The target is the preprotein translocase subunit SecB from Streptococcus.

Target sequence: MDKPVISLEKYEVDKINFSRTLTNEDKENGEAFDVSFSGGLTEDEKNGKVTISVTCIDKETFRKATVTVSGYFLINDTENIKEFLIVNGSAIIFPYVRSILSMVTSFDSETALLIPTVNILDIMKDKSEPK

Starting binder: LFFFVYVEKLPNGNYLLTIYTDFGIEVLEMDPDDPEMHFYAFDPEDGEFIEVKVTLEIDEDENTLTVTLRYEYNGQRFRFTFTFDLDDLN

The two are predicted to dock like this:
């Protein structure tokens, strides 16, 4: 059996922030969900990193939450590794971000905030067929 | 709707964006001097097309290229931001 193209070695929670204070900017112009992705490779291209940050604003309950998670990946060499890392690495890390956001926003008596569900079957099919 | 984006720099100076969506792959060629486009994503649960606005921004001081996708659904605004190191692009 061949090794997977990437494997998650560890993940770190870089930031959890929760506040019941919204600025006027948040109230007028804030995105309900603002998701940021970044990723990169080490110089030797044997290791990769993907960072996902989500900020969620619920205007009805005056809640703002931010969760940032970084995943660290071992790379087992392949063509188009940058694309593969961004797509599959993000898909691997996303459930942790979603779960943490839900947890942080469920501690009080309000309904938890959930990032919309994602189906990436085409992406996973492309990356799950090693040579 | 959820998105993943991959970016390639083309020889003509434009950028080719491959956008993976829940329901398909969208490919856009973007001119950095006219860096706004849109496409329509189909949501089979609602049976409707959702307009997704795409912007591209180069920050030479940070040496980054940023792709931002925006759409609105049920009165809520969604933003997805993908940041790439320019040195990692072709």
């Amino acid at each position: 059996m061949d090794k997977p193209v990437i494997s998650l070695e560890k993940y770190e929670v870089d930031k959890i922030n929760f506040s019941r204070t919204l600025t006027n900017e948040d109230k007028e112009n804030g995105e309900a969900f603002d998701v940021s992705f970044s990723g990169g490779l080490t110089e030797d291209e044997k290791n990769g990193k993907v960072t996902i940050s989500v900020t969620c604003i619920d205007k009805e309950t005056f809640r703002k939450a931010t969760v940032t998670v970084s995943g660290y990946f071992l790379i087992n060499d392949t063509e188009n590794i940058k694309e593969f890392l961004i797509v599959n690495g993000s898909a691997i890390i996303f459930p942790y971000v979603r779960s943490i956001l839900s947890m942080v926003t469920s501690f009080d008596s309000e309904t938890a905030l959930l990032i919309p569900t994602v189906n990436i079957l085409d992406i996973m099919k492309d990356k799950s067929e090693p040579k | 709707l959820f998105f993943f984006v991959y970016v390639e720099k083309l020889p003509n100076g434009n950028y080719l964006l491959t956008i993976y969506t829940d329901f398909g792959i969208e490919v856009l060629e973007m001119d950095p001097d006219d860096p706004e486009m849109h496409f329509y994503a189909f949501d089979p649960e609602d049976g409707e097309f959702i307009e997704v606005k795409v912007t591209l921004e180069i920050d030479e001081d940070e040496n980054t290229l940023t792709v931002t996708l925006r759409y609105e659904y049920n009165g809520q605004r969604f933003r997805f931001t993908f940041t790439f190191d320019l040195d990692d692009l072709n």

All structures and binding effects here are computational predictions, not experimental measurements.

## Variant 1

What does F78I do to the starting binder, the first parent?

Prediction: The substitution is predicted to be neutral. The smaller, branched side chain keeps phenylalanine's contact with target F33 and adds P116 as the pose shifts. The parent is unchanged.

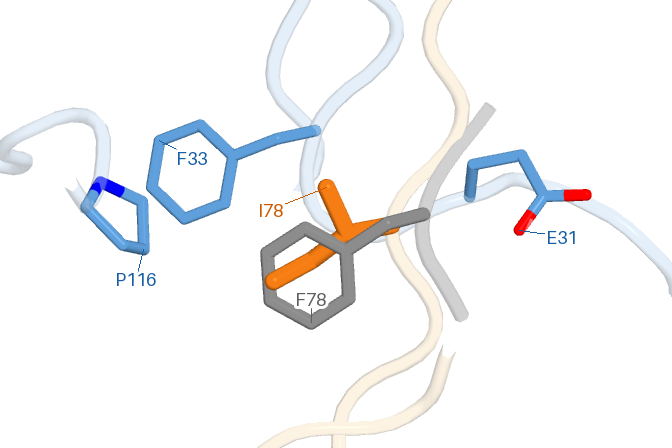
F78I beside target E31, F33 and P116, with the old side chain gray, the new orange and the target blue. These views use one predicted model apiece and draw its polar contacts as dashes; the text goes by what most predictions agree on, which may be fewer bonds.

## Variant 2

How does Q76L/T81G compare with the parent?

Prediction: Little change is expected, so the parent stays. Leucine touches target A32 as glutamine does. Glycine gives up threonine's packing on target S36 but retains the backbone hydrogen bonds to V35 and F37, suggesting that strand pairing here can do without the side chain.

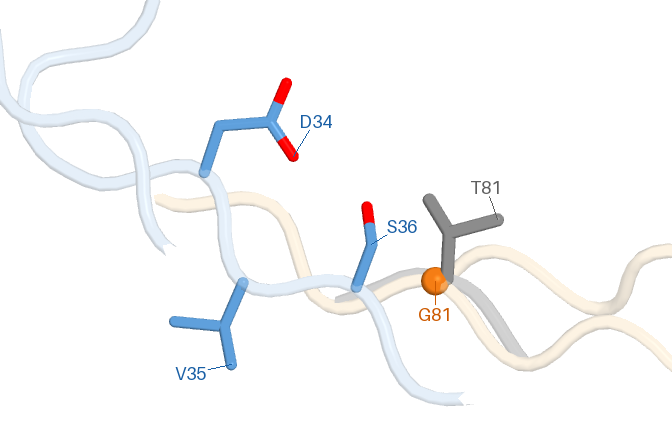
T81G near target D34, V35 and S36.

## Variant 3

What follows from Y6R/D88S?

Prediction: The computed effect is neutral, and neither is kept. Arginine forms a salt bridge with target E83 but loses tyrosine's contact with K82, while binder Y20 releases target E83 and V87. Serine forfeits aspartate's salt bridge to target K82. Gains and losses may cancel.

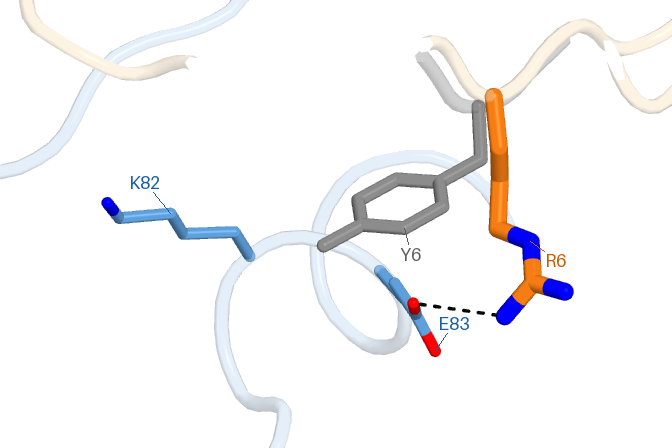
Y6R with target K82 and E83.

## Variant 4

How does Y6H/R79L fare?

Prediction: It is predicted to impair binding severely and is dropped. In the parent, Y6 rests against target K82 and E83, and R79 lies along E31 and D34, forming a salt bridge with the latter. The variant cannot be placed reliably, leaving its contacts unknown and the blame unassigned.

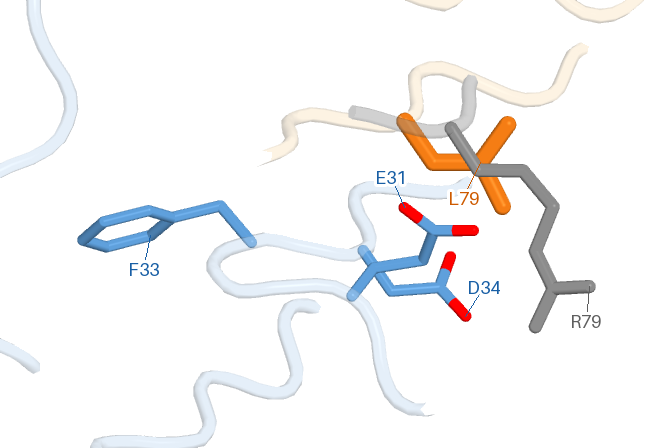
R79L near target E31, F33 and D34.

## Variant 5

What is the effect of R79H/T81G?

Prediction: The predicted effect is strongly negative, and the parent stands. Again, no dependable binding arrangement emerges. Because T81G is tolerated in variant 2, suspicion falls on histidine, which is shorter than arginine and mostly uncharged beside the target's acidic E31 and D34.

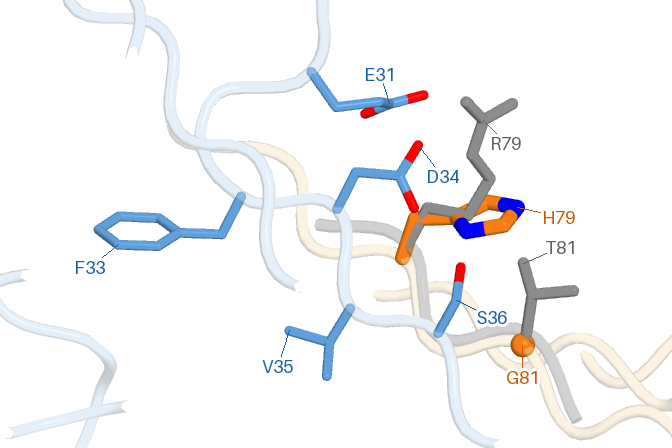
R79H/T81G along target E31, F33, D34, V35 and S36.

## Variant 6

What happens with F4L/F82L?

Prediction: The pair is expected to hurt and is discarded. Binder F4 sits among target F37, V87, S90, A91 and I120, and leucine misses the last two. Binder position 82 contacts target F37 either way. Poorer filling at position 4 is a plausible cause, though it is not isolated.

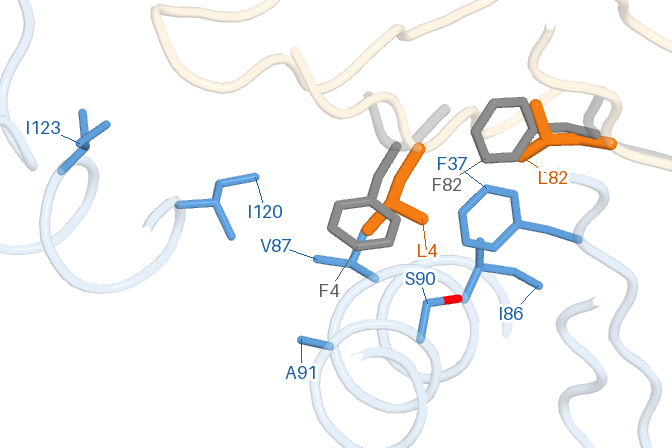
F4L/F82L among target F37, V87, S90, A91 and I120.

## Variant 7

Where does R79V/T83N leave the design?

Prediction: The result is computed to be unfavorable, so the parent remains. Valine preserves the backbone pairing with target F33 and V35 but loses arginine's packing and salt bridge with D34. Asparagine adds hydrogen bonds to target S36 and the F37 backbone, apparently without compensating.

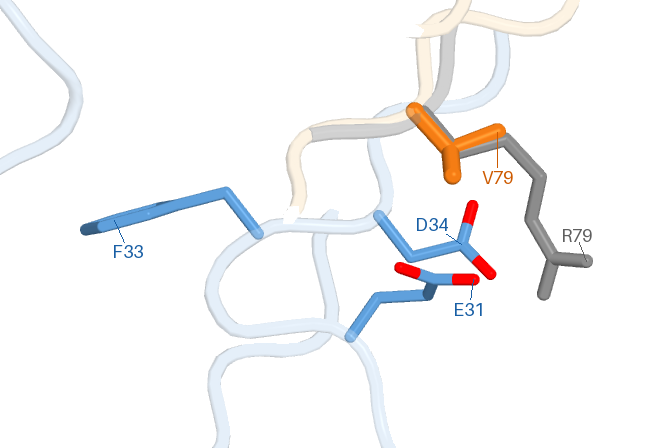
R79V beside target E31, F33 and D34.

## Variant 8

What does F2M do?

Prediction: It is predicted to improve binding and becomes the parent. In this binder loop, phenylalanine touches target F37, F94 and V118, whereas methionine touches only F94 and V118. The contacts do not explain the gain, although a flexible hydrophobic chain may fit more comfortably than a ring.

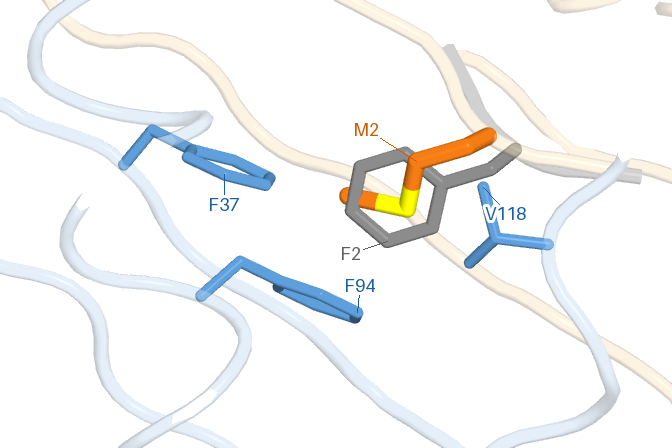
F2M with target F37, F94 and V118.

## Variant 9

How does the new parent respond to F4E?

Prediction: The substitution is predicted to be deleterious and is not retained. Phenylalanine's contacts with target F37, V87, S90 and A91 give way to contact with I120. This largely nonpolar patch probably offers little to offset the cost of burying a carboxylate.

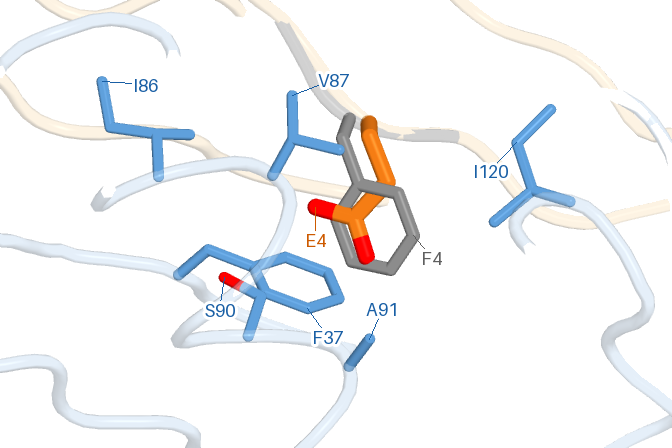
F4E among target F37, V87, S90, A91 and I120.

## Variant 10

What comes of F23Y/R79I?

Prediction: It is expected to hurt greatly and is set aside. Binder F23 only grazes target L121, and tyrosine makes no lasting contact. Isoleucine at 79 loses target E31 and the D34 salt bridge, while binder R77 loses hydrogen bonds to target G30 and A32. Loosening along this strand seems the likelier cause.

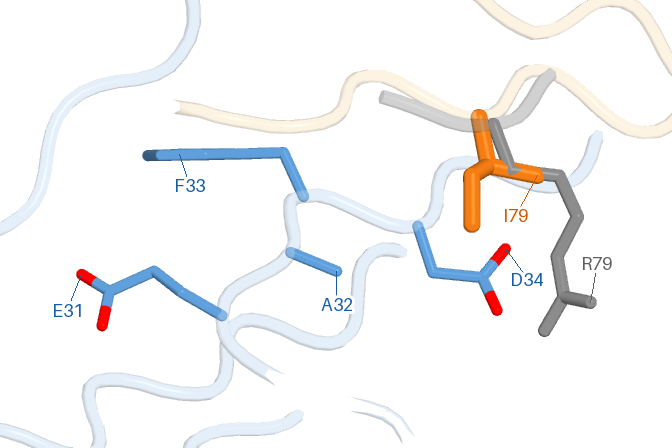
R79I near target E31, A32, F33 and D34.

## Variant 11

What is the outcome of Y6R/P44V?

Prediction: The predicted effect is negative, and the parent holds. As in variant 3, arginine pairs with target E83 while binder Y20 lets go of E83 and V87. Binder position 44 stays clear of the target, but replacing proline could affect its loop. The contacts do not settle why this pair fares worse than the earlier one.

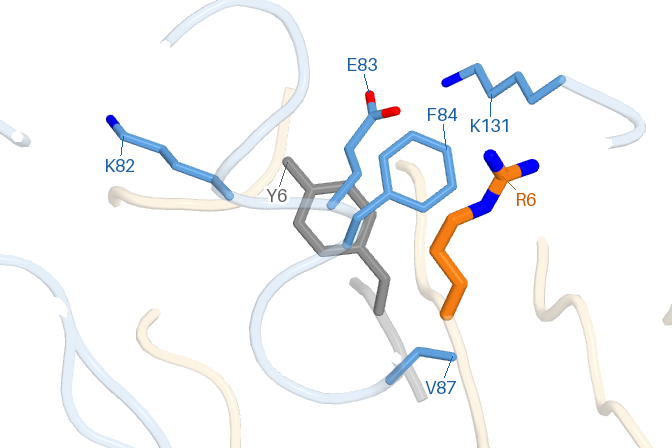
Y6R near target K82, E83 and V87.

## Variant 12

How does F78M/F80M perform?

Prediction: The pair is predicted to be beneficial and is carried forward. M78 keeps target F33 and adds P116, while position 80 switches from target V35 to F37. Binder M2 now reaches target V35 and P116, and Y6 reaches I86. Flexible side chains may let the hydrophobic surfaces settle together, but neither substitution can be credited alone.

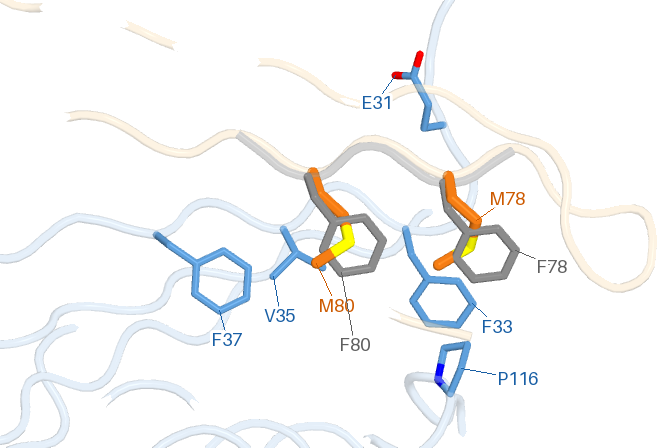
F78M/F80M with target F33, V35, F37 and P116.

## Variant 13

What does M2Q change?

Prediction: It is predicted to impair binding, so methionine stays. M2 contacts target V35, F94, I115, P116 and V118, whereas glutamine retains only F94. The pose shifts, and binder F4, Y6 and Y20 lose contacts too. Since the side chains are similar in length, polarity is the likely problem.

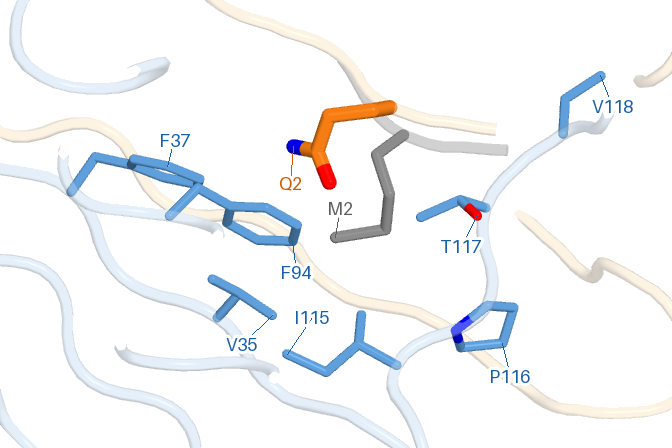
M2Q among target V35, F94, I115, P116 and V118.

## Variant 14

What results from L1M/M78I?

Prediction: The combination is computed to be favorable and becomes the parent. Either residue at position 1 merely brushes target P116 and T117. Isoleucine at 78 keeps target F33 but loses P116, so the contacts offer no explanation. Isoleucine does suit strands, yet variant 1 shows no predicted gain from it in a different setting.

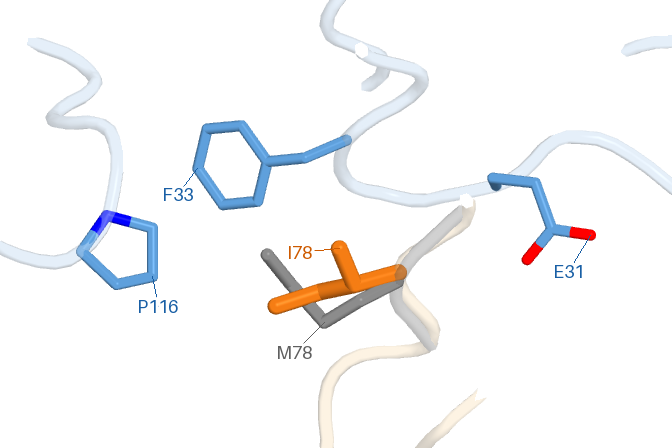
M78I beside target E31, F33 and P116.

## Variant 15

How does R77K/R79K compare?

Prediction: It is predicted to be neutral, and the arginines remain. The salt bridges to target E31 and D34 disappear, as do hydrogen bonds from position 77 to the N29 and G30 backbone. Side-chain packing and strand pairing persist. A long, positive side chain at 79 may therefore matter more than a particular salt bridge.

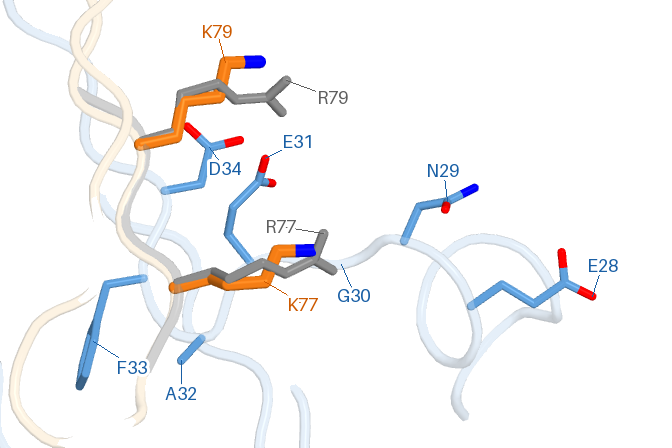
R77K/R79K along target N29, G30, E31, A32, F33 and D34.

## Variant 16

What effect does Y6W/T81Y have?

Prediction: It is expected to hurt and is not adopted. Tryptophan touches the same target residues as tyrosine, K82, E83 and I86, while Y81 adds S36. Binder R79 stops packing against target D34, and binder D88 trades a backbone hydrogen bond to target K82 for a salt bridge. Larger rings may disturb their neighbors, but the cause is unclear.

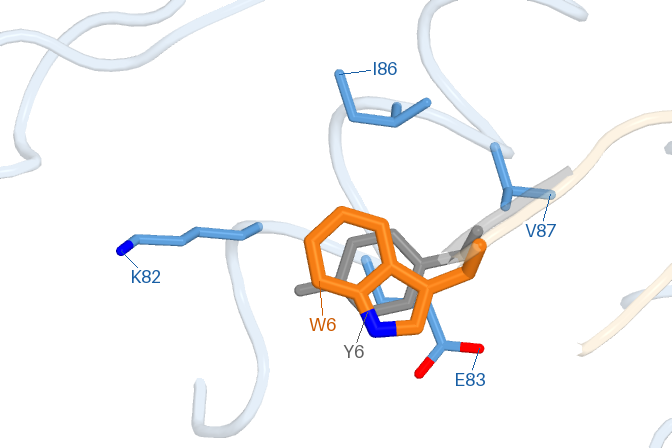
Y6W with target K82, E83, I86 and V87.

## Variant 17

What happens with T18K/R77Y?

Prediction: The computed effect is about neutral, leaving the parent in place. Lysine forms a salt bridge with target E83, which threonine scarcely reaches. Tyrosine keeps the backbone bonds to target A32 and F33 but loses arginine's interactions with N29, G30 and E31, along with its potentially repulsive approach to K59. These changes may offset one another.

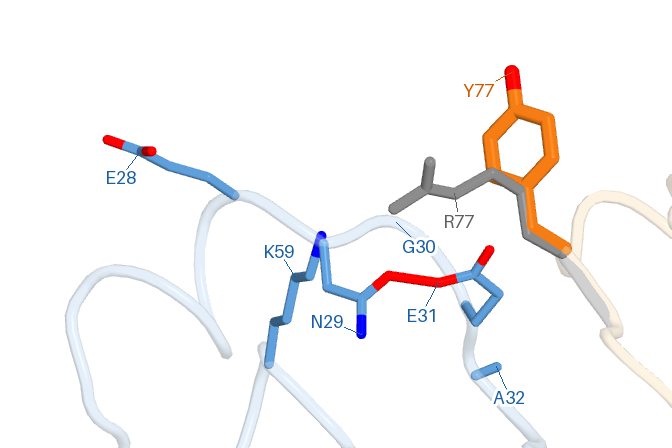
R77Y near target N29, G30, E31, A32 and K59.

## What the target wants

The best design is variant 14, which carries L1M/F2M/F78I/F80M relative to the start and is predicted to bind far better.

Final binder: MMFFVYVEKLPNGNYLLTIYTDFGIEVLEMDPDDPEMHFYAFDPEDGEFIEVKVTLEIDEDENTLTVTLRYEYNGQRIRMTFTFDLDDLN

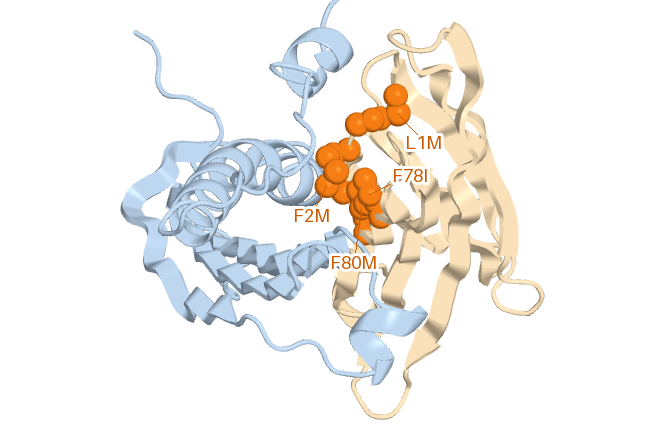
The final complex, with the target pale blue, the binder pale orange and side chains that differ from the start as orange spheres.

The predictions favor a binder strand, residues 77 to 83, whose backbone pairs with the target from A32 to F37. Position 79 appears to need a long, positive side chain near target E31 and D34. Arginine or lysine serves, whereas every variant with leucine, histidine, valine or isoleucine there is computed to be unfavorable, though each carries a second substitution. Position 77 is more tolerant.

Alongside this strand, the predictions favor hydrophobic packing: methionine at 2 against target V35, F94, I115 and P116, phenylalanine at 4 against F37, A91 and I120, and, as part of the best combination, isoleucine at 78 on F33 and methionine at 80 on F37. Binder Y6 and Y20 cover the target helix around E83, and no tested replacement of Y6 brings a predicted gain.

The predictions argue against polar side chains at binder positions 2 and 4, against removing the positive charge at 79, and against assuming that an added salt bridge to target E83 is enough to improve a design.